# A minibinder on the edge strand and helix of an acetyltransferase

The starting design, a 68-residue minibinder, sat against a GCN5-related N-acetyltransferase from Desulfuromonadia, pairing with the target's N-terminal strand and covering a neighbouring helix. Every structure and binding effect here was computed, and none was measured.

Target: MKDLSVARLAKSDAAALSRLLSSDSNDYKQYFIPFDADEKSLAVRLGSVVQDRYWGIGFGNILIGLFMLRGFDEGYQRPSFGVYISHAYSGKGLARFALEYCISWCRLNGIDRMMLKVHPENHYARKTYEDAGFVPVEICRRTGHTIMERRWSER

Starting binder: QLTEEQKREVLDQFERFLRTLPEFRADDETRFSFDFDDLFSGLDPATARLARDRLEEILARLVADARR

Predicted structure:
Amino acid sequence: MKDLSVARLAKSDAAALSRLLSSDSNDYKQYFIPFDADEKSLAVRLGSVVQDRYWGIGFGNILIGLFMLRGFDEGYQRPSFGVYISHAYSGKGLARFALEYCISWCRLNGIDRMMLKVHPENHYARKTYEDAGFVPVEICRRTGHTIMERRWSER
Amino acid sequence: QLTEEQKREVLDQFERFLRTLPEFRADDETRFSFDFDDLFSGLDPATARLARDRLEEILARLVADARR
């Protein structure tokens, strides 16, 4: 039996996460990887979380996706969304699921907005985020990436 | 902060989105296993229980019910 699973990642998942982040071609990965994919570095990262959230999407014994909300542990009130789906499992709605899950999580937890960074040449991802109500608000000076934000209406 | 009604509406919207997802076709023994505890952490227990039941029903339909 193979389960399709979504659960929080723990330090013990570092090896599986390293394999996920290292297994696709450099061309496919060129717009992702905000941090080192080395297993030891990932174990430290996953083991040090307090309020930041890292989730894995598993299929059988294989990790096929990562999504996350980061920034809380550095004192930011506006979390940064990130998602990576294995190329073999792309096009199945998993990235949009991850996005909508995090939007729902933020709303339920009283967080009034979410941001993400997208490479200016990643037109597919940019269109996906625009369709989900994100708008460009800034250019990251360090990397040149477009910062996009969605704010939920308060009444 | 959201009222309890607003929290239910957030969950309703998420459920409607999930119903639009394509079926995840896999081997003949695929099941969704989903830990929603993070999503439910701010809900009263009755709301959380209802939401869990509905989400599990939706996710079960995204794969074949049985191998046979």

Binder residues 29 to 35 made backbone hydrogen bonds to the target's Lys2, Leu4 and Val6. The binder's Phe14, Phe17, Phe34 and Leu39 covered the helical face running from target Phe97 through Tyr101 to Leu108. On one flank, binder Phe24 lay among the target's Leu4, Phe59, Tyr89 and Lys92; on the other, binder Asp38 formed salt bridges with target Arg8 and Arg53.

## The strand and its flanks

In the L11N + E29M variant, the predicted hold on the target was much weaker. Binder Leu11 had rested on target Leu108, and Glu29 had hydrogen-bonded to the backbone of target Met1. The variant could not be placed reliably, so its contacts offered no explanation.

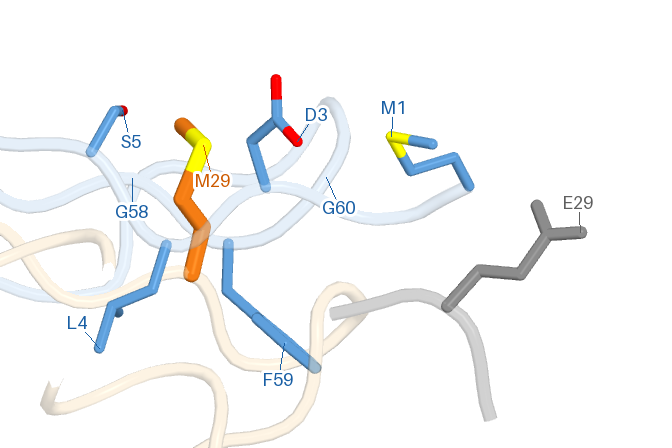
E29M overlaid on the earlier pose near target Met1, Asp3 and Phe59, with the old side chain gray, the new one orange and target residues blue. Only one of the repeated predictions is pictured each time, with dashes for its possible hydrogen bonds; the text goes by what most predictions agree on, which may be fewer bonds.

Due to L2F + A26E + D35E + F36S, the modelled interaction was badly undermined. The binder shifted, and although its Phe2 reached target Leu108, its Glu26 lost alanine's contact with target Phe59, and its Ser36 no longer grazed target Tyr101. Binder Glu35 stayed paired with the strand. Putting polar groups in place of nonpolar ones may have loosened the fit.

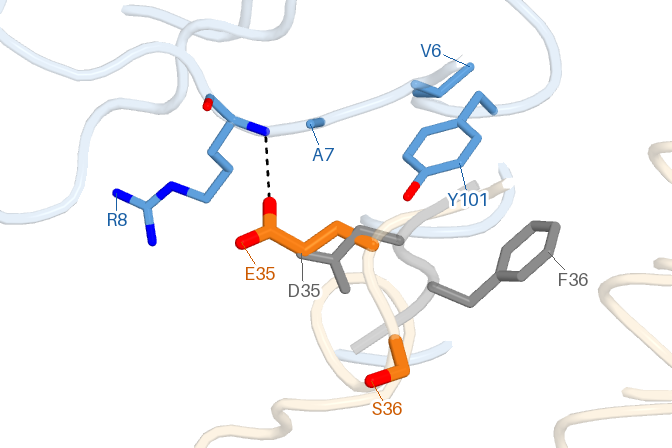
D35E and F36S with target Val6, Ala7, Arg8 and Tyr101.

Changing the binder by R31N + D38E had essentially no net effect on predicted binding. Its Asn31 preserved the backbone pairing, and its Glu38 kept the salt bridges while giving up hydrogen bonds to target Trp55 and Trp105. Charge perhaps mattered more than length there. The starting design remained the working design.

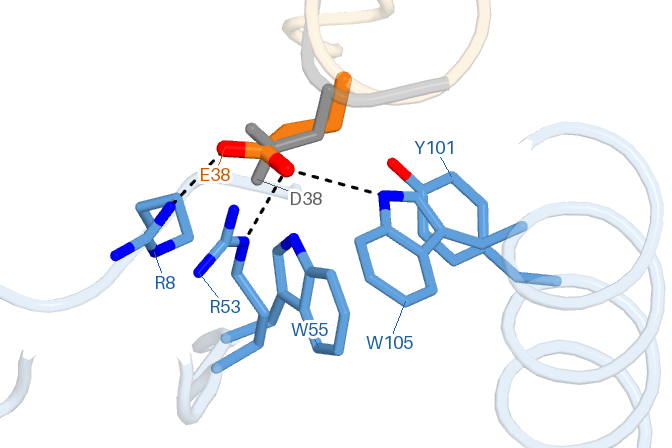
D38E with target Arg8, Arg53, Trp55 and Trp105.

## The Phe59 pocket and the adjoining helix

With L18F + F24W + F32M, recognition of the target was predicted to deteriorate sharply. Binder Trp24 extended to target Ile64 and Leu94, while Phe18 and Met32 kept their predecessors' partners, target Phe97 and Leu4. Binder Ala26 left target Phe59, but the contacts hardly accounted for so large a loss.

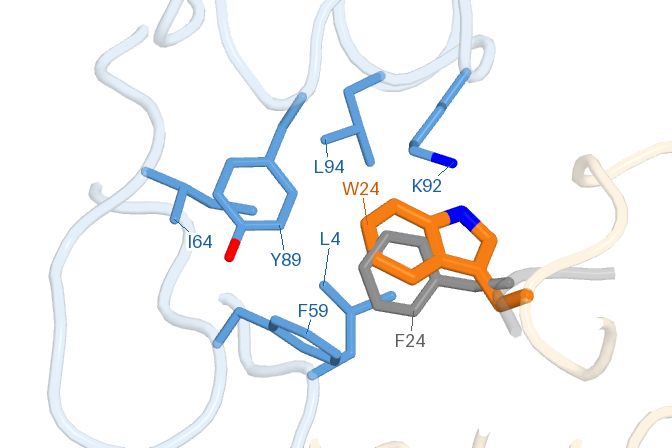
F24W among target Leu4, Phe59, Ile64, Tyr89, Lys92 and Leu94.

If L11I + F14Y + R31E + D35M were made, the prediction was that binding would be severely compromised. No trustworthy arrangement emerged. Binder Phe14 had lain against target Phe97 and Tyr101, where an added hydroxyl might be awkward to bury, but the other substitutions could equally have been responsible.

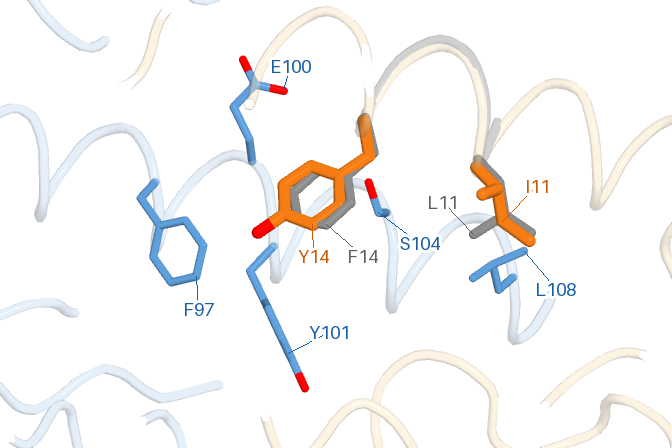
F14Y and L11I with target Phe97, Glu100, Tyr101, Ser104 and Leu108.

Next came F24W + T30V, which gave a tighter predicted binder and became the working design. Binder Trp24 exchanged target Tyr89 for Leu94, and Val30 settled on target Phe59, which threonine had only brushed. A larger ring and a methyl in place of a hydroxyl plausibly suited this greasy pocket. The earlier loss with F24W therefore probably involved its companion substitutions.

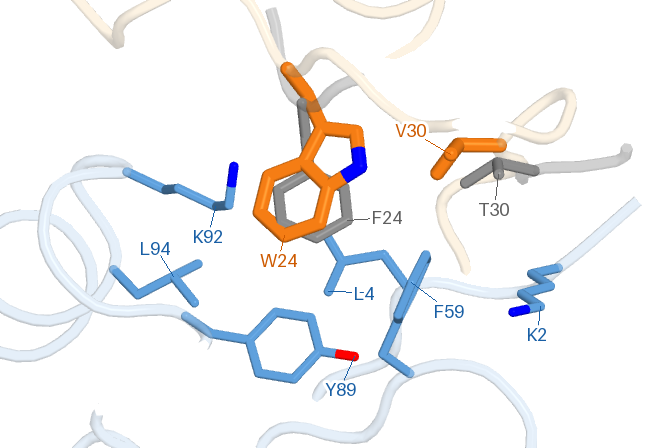
F24W and T30V with target Leu4, Phe59, Lys92 and Leu94.

## The Phe97 and Tyr101 face

In the Q1R + F14E + L43V variant, the computed grip was far weaker. Binder Glu14 hydrogen-bonded to target Ser104 but lost the ring's packing on Phe97 and Tyr101. A carboxylate near those aromatics and target Glu100 was a plausible liability. Binder Arg1 found no partner, and Val43 leaned on target Leu108.

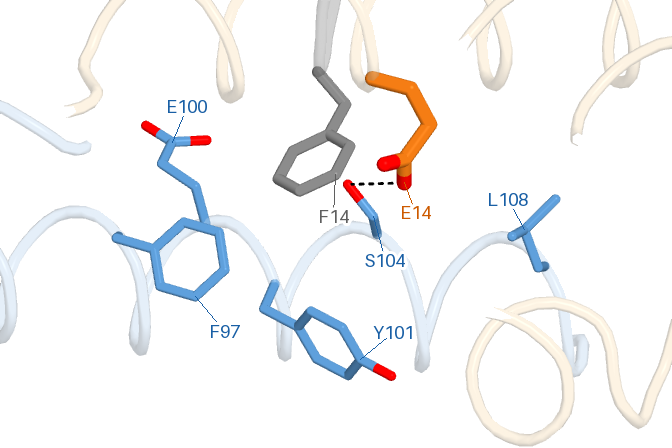
F14E with target Phe97, Glu100, Tyr101 and Ser104.

Owing to T20P + F34I, the predicted interaction was greatly weakened. Binder Pro20 gained a contact with target Gly93, and Ile34 still touched target Val6 and Phe97, while binder Phe14 withdrew from target Phe97 and Glu100. The smaller isoleucine may have filled the space between strand and helix less well.

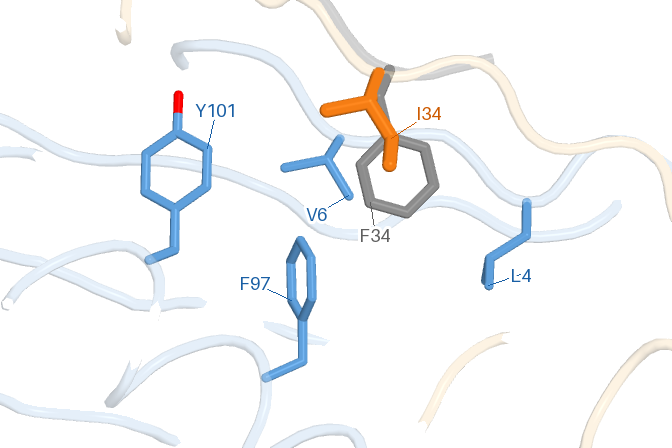
F34I with target Leu4, Val6, Phe97 and Tyr101.

The binder was then altered by L11I + D35G + L39H, and a large impairment was predicted. Its Ile11 remained marginal, Gly35 lost the backbone bond to target Val6, and His39 traded target Leu108 for a hydrogen bond to Ser104. Flexible glycine may have frayed the strand, and histidine probably suited the nonpolar patch less than leucine.

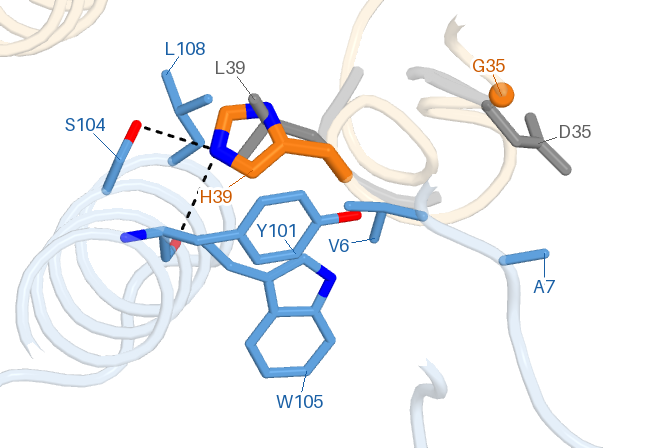
L39H and D35G with target Val6, Ala7, Tyr101, Ser104, Trp105 and Leu108.

## The strand ends and the Gly93 loop

Should D28H + D35R be made, recognition was expected to decline. Binder His28 gave up a salt bridge with target Lys2 and lay against it and Phe59. Binder Arg35 gained a bridge to target Asp3 but left Ala7. The new ion pair apparently did not repay the losses.

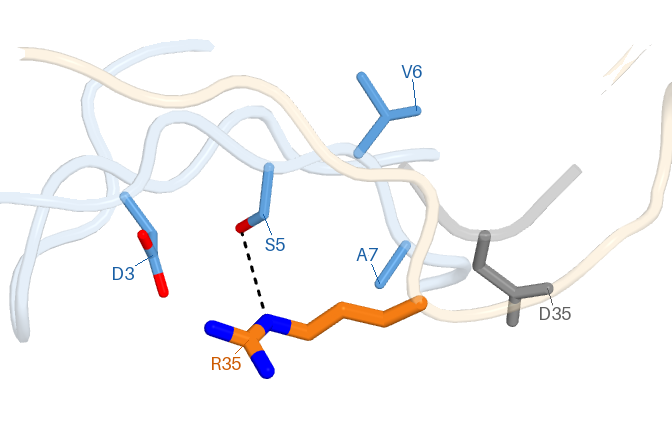
D35R with target Asp3, Ser5, Val6 and Ala7.

With T20P + R25M + E29G + F40L, predicted binding improved, and this became the working design. Where threonine had made no lasting contact, binder Pro20 lay on target Gly93, Arg96 and Phe97, plausibly a good seat for a compact ring. Binder Gly29 kept its backbone bond, Met25 had no partner, and Leu40 grazed target Leu108. Binder Phe14 left target Phe97 and Tyr101, while Phe17 reached Tyr101. Proline's presence here made F34I the likelier culprit earlier.

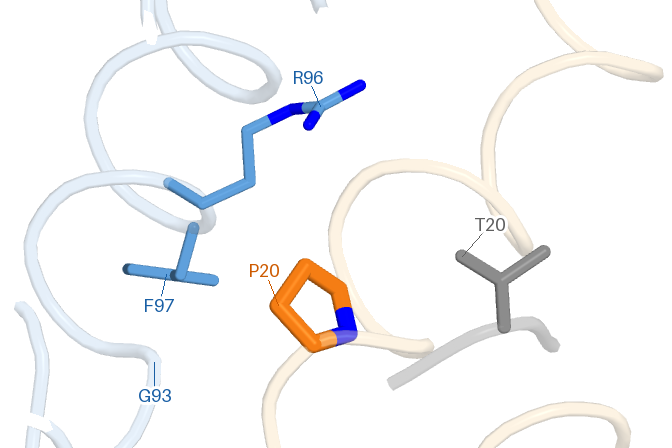
T20P with target Gly93, Arg96 and Phe97, the old binder overlaid on the new pose.

The G29L + R31Q + L39A variant was modelled as a far looser binder. Backbone pairing survived, but binder Gln31 lost arginine's salt bridge with target Asp3, and Ala39 reached only target Tyr101, leaving Ser104, Trp105 and Leu108. As with histidine, losing leucine's nonpolar coverage was a likely cost.

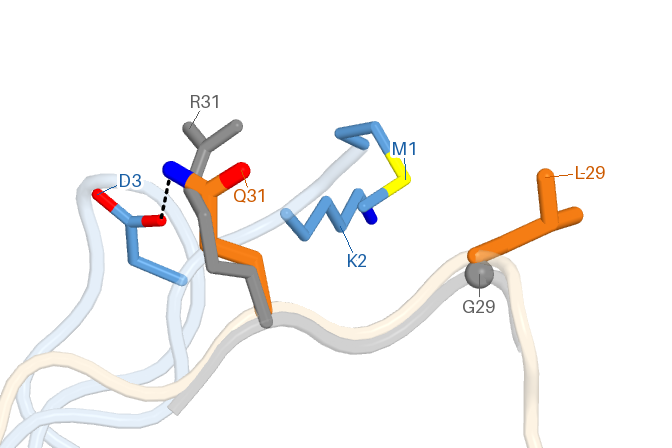
R31Q and G29L with target Met1, Lys2 and Asp3.

## The groove between strand and helix

In the F34L + G42N + L43R variant, the predicted hold was weaker. Binder Phe34 had spanned target Leu4, Ser5, Val6 and Phe97, whereas leucine touched only Val6, suggesting an underfilled groove. Binder Asn42 met target Asn109, but Arg43 largely surrendered target Leu108.

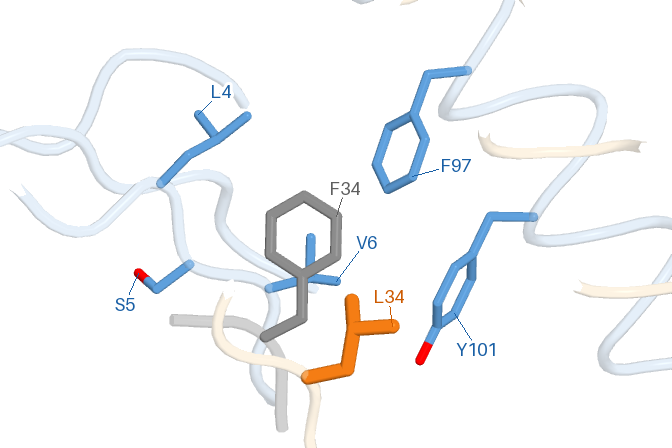
F34L with target Leu4, Ser5, Val6 and Phe97.

Due to E9P + Q13H + E23L + F34M, the computed interaction suffered heavily. Binder Pro9 and Leu23 forfeited salt bridges with target Arg107 and Lys92, His13 only skimmed the helix, and proline may have distorted the binder's own helix. Binder Met34 reached target Val6, Phe97 and Tyr101, but Trp24 pulled away from target Leu4 and Phe59.

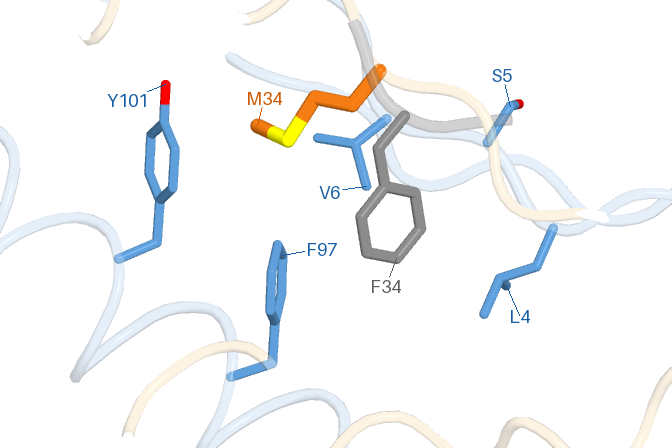
F34M with target Leu4, Val6, Phe97 and Tyr101.

## Leu108 and the margins of the site

When the binder was changed by V10H + F17A + L55F, binding was predicted to be enhanced, and this variant became the working design. Binder His10 covered target Arg107 as well as Leu108, and Phe55 brought a previously uninvolved position onto Leu108. Binder Ala17 retained only target Glu100, so its ring was dispensable in this setting. Better enclosure of Leu108 may have compensated.

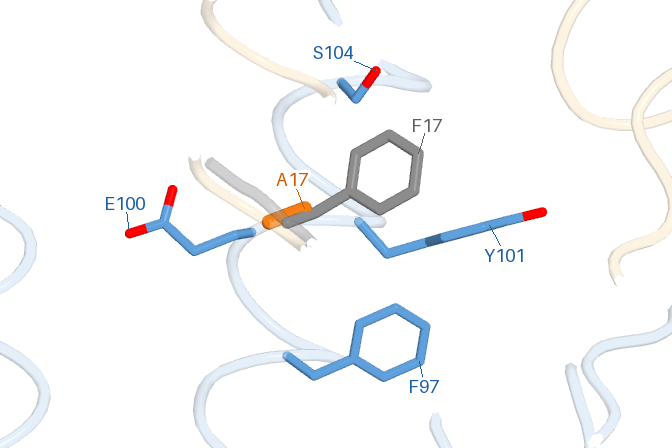
F17A with target Phe97, Glu100, Tyr101 and Ser104.

With W24Y + L43F, recognition was expected to deteriorate greatly. Binder Tyr24 touched only target Lys92 and Gly93, abandoning Leu4, Phe59, Tyr89, Leu94 and the hydrogen bond to the Lys92 backbone. Binder Phe43 gained packing on target Leu108, which apparently could not offset the vacated pocket.

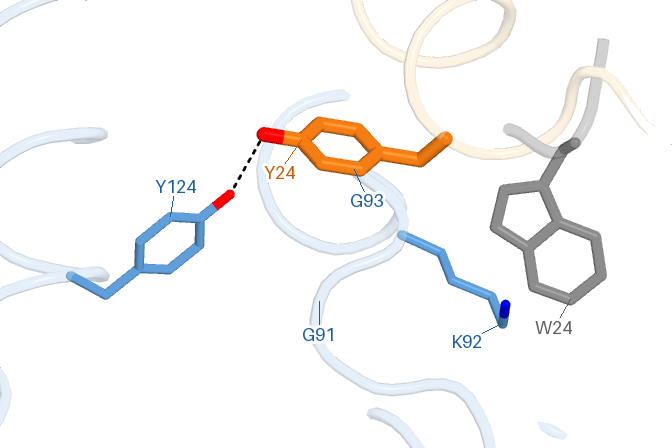
W24Y with target Gly91, Lys92, Gly93 and Tyr124, the old binder overlaid on the new pose.

If D28P + S33N were made, predicted binding would be about the same. Binder Pro28 only brushed target Met1, as aspartate had. Binder Asn33 swapped target Ser5 for a hydrogen bond to Asp3 and kept the backbone pairing, which probably mattered more. Neither substitution was kept.

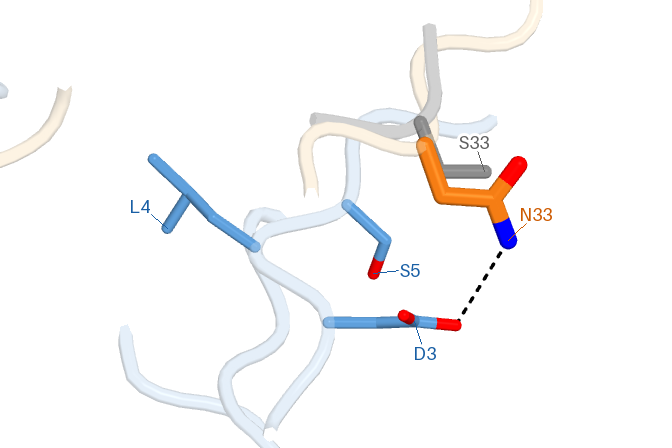
S33N with target Asp3, Leu4 and Ser5.

## What the target asks of a binder

The best design carried V10H + F17A + T20P + F24W + R25M + E29G + T30V + F40L + L55F. Its predicted binding far exceeded that of the start, with a confidently modelled interface.

Final binder: QLTEEQKREHLDQFERALRPLPEWMADDGVRFSFDFDDLLSGLDPATARLARDRFEEILARLVADARR

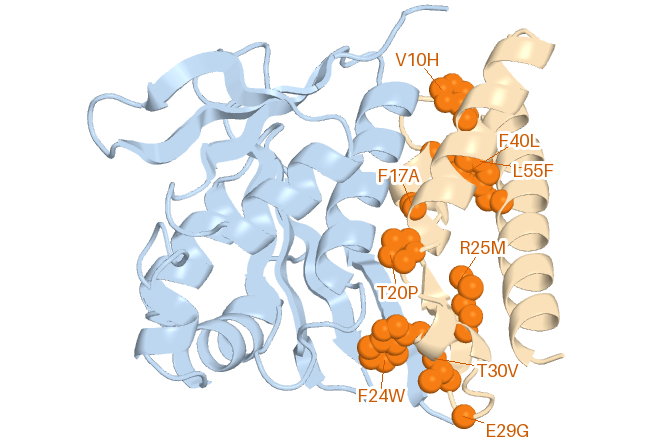
The final complex, target pale blue and binder pale orange, with side chains that differ from the start as orange spheres.

Since substitutions always came in groups, these preferences are inferences. The predictions favor unbroken backbone pairing from binder positions 29 to 35, with some side-chain freedom at 31 and 33. They favor tryptophan at 24 and valine at 30 against target Phe59, proline at 20 beside target Gly93, and phenylalanine at 34 between target Val6 and Phe97. Binder position 38 suits an acid facing target Arg53, and 39 a leucine against target Tyr101 and Trp105, with binder His10, Leu40 and Phe55 gathered around target Leu108.

The predictions argue against tyrosine at binder position 24, smaller or more flexible residues at 34, glycine at 35, a small or polar residue at 39, and an acid at 14. An extra hydrogen bond or salt bridge did not appear to make up for lost nonpolar packing.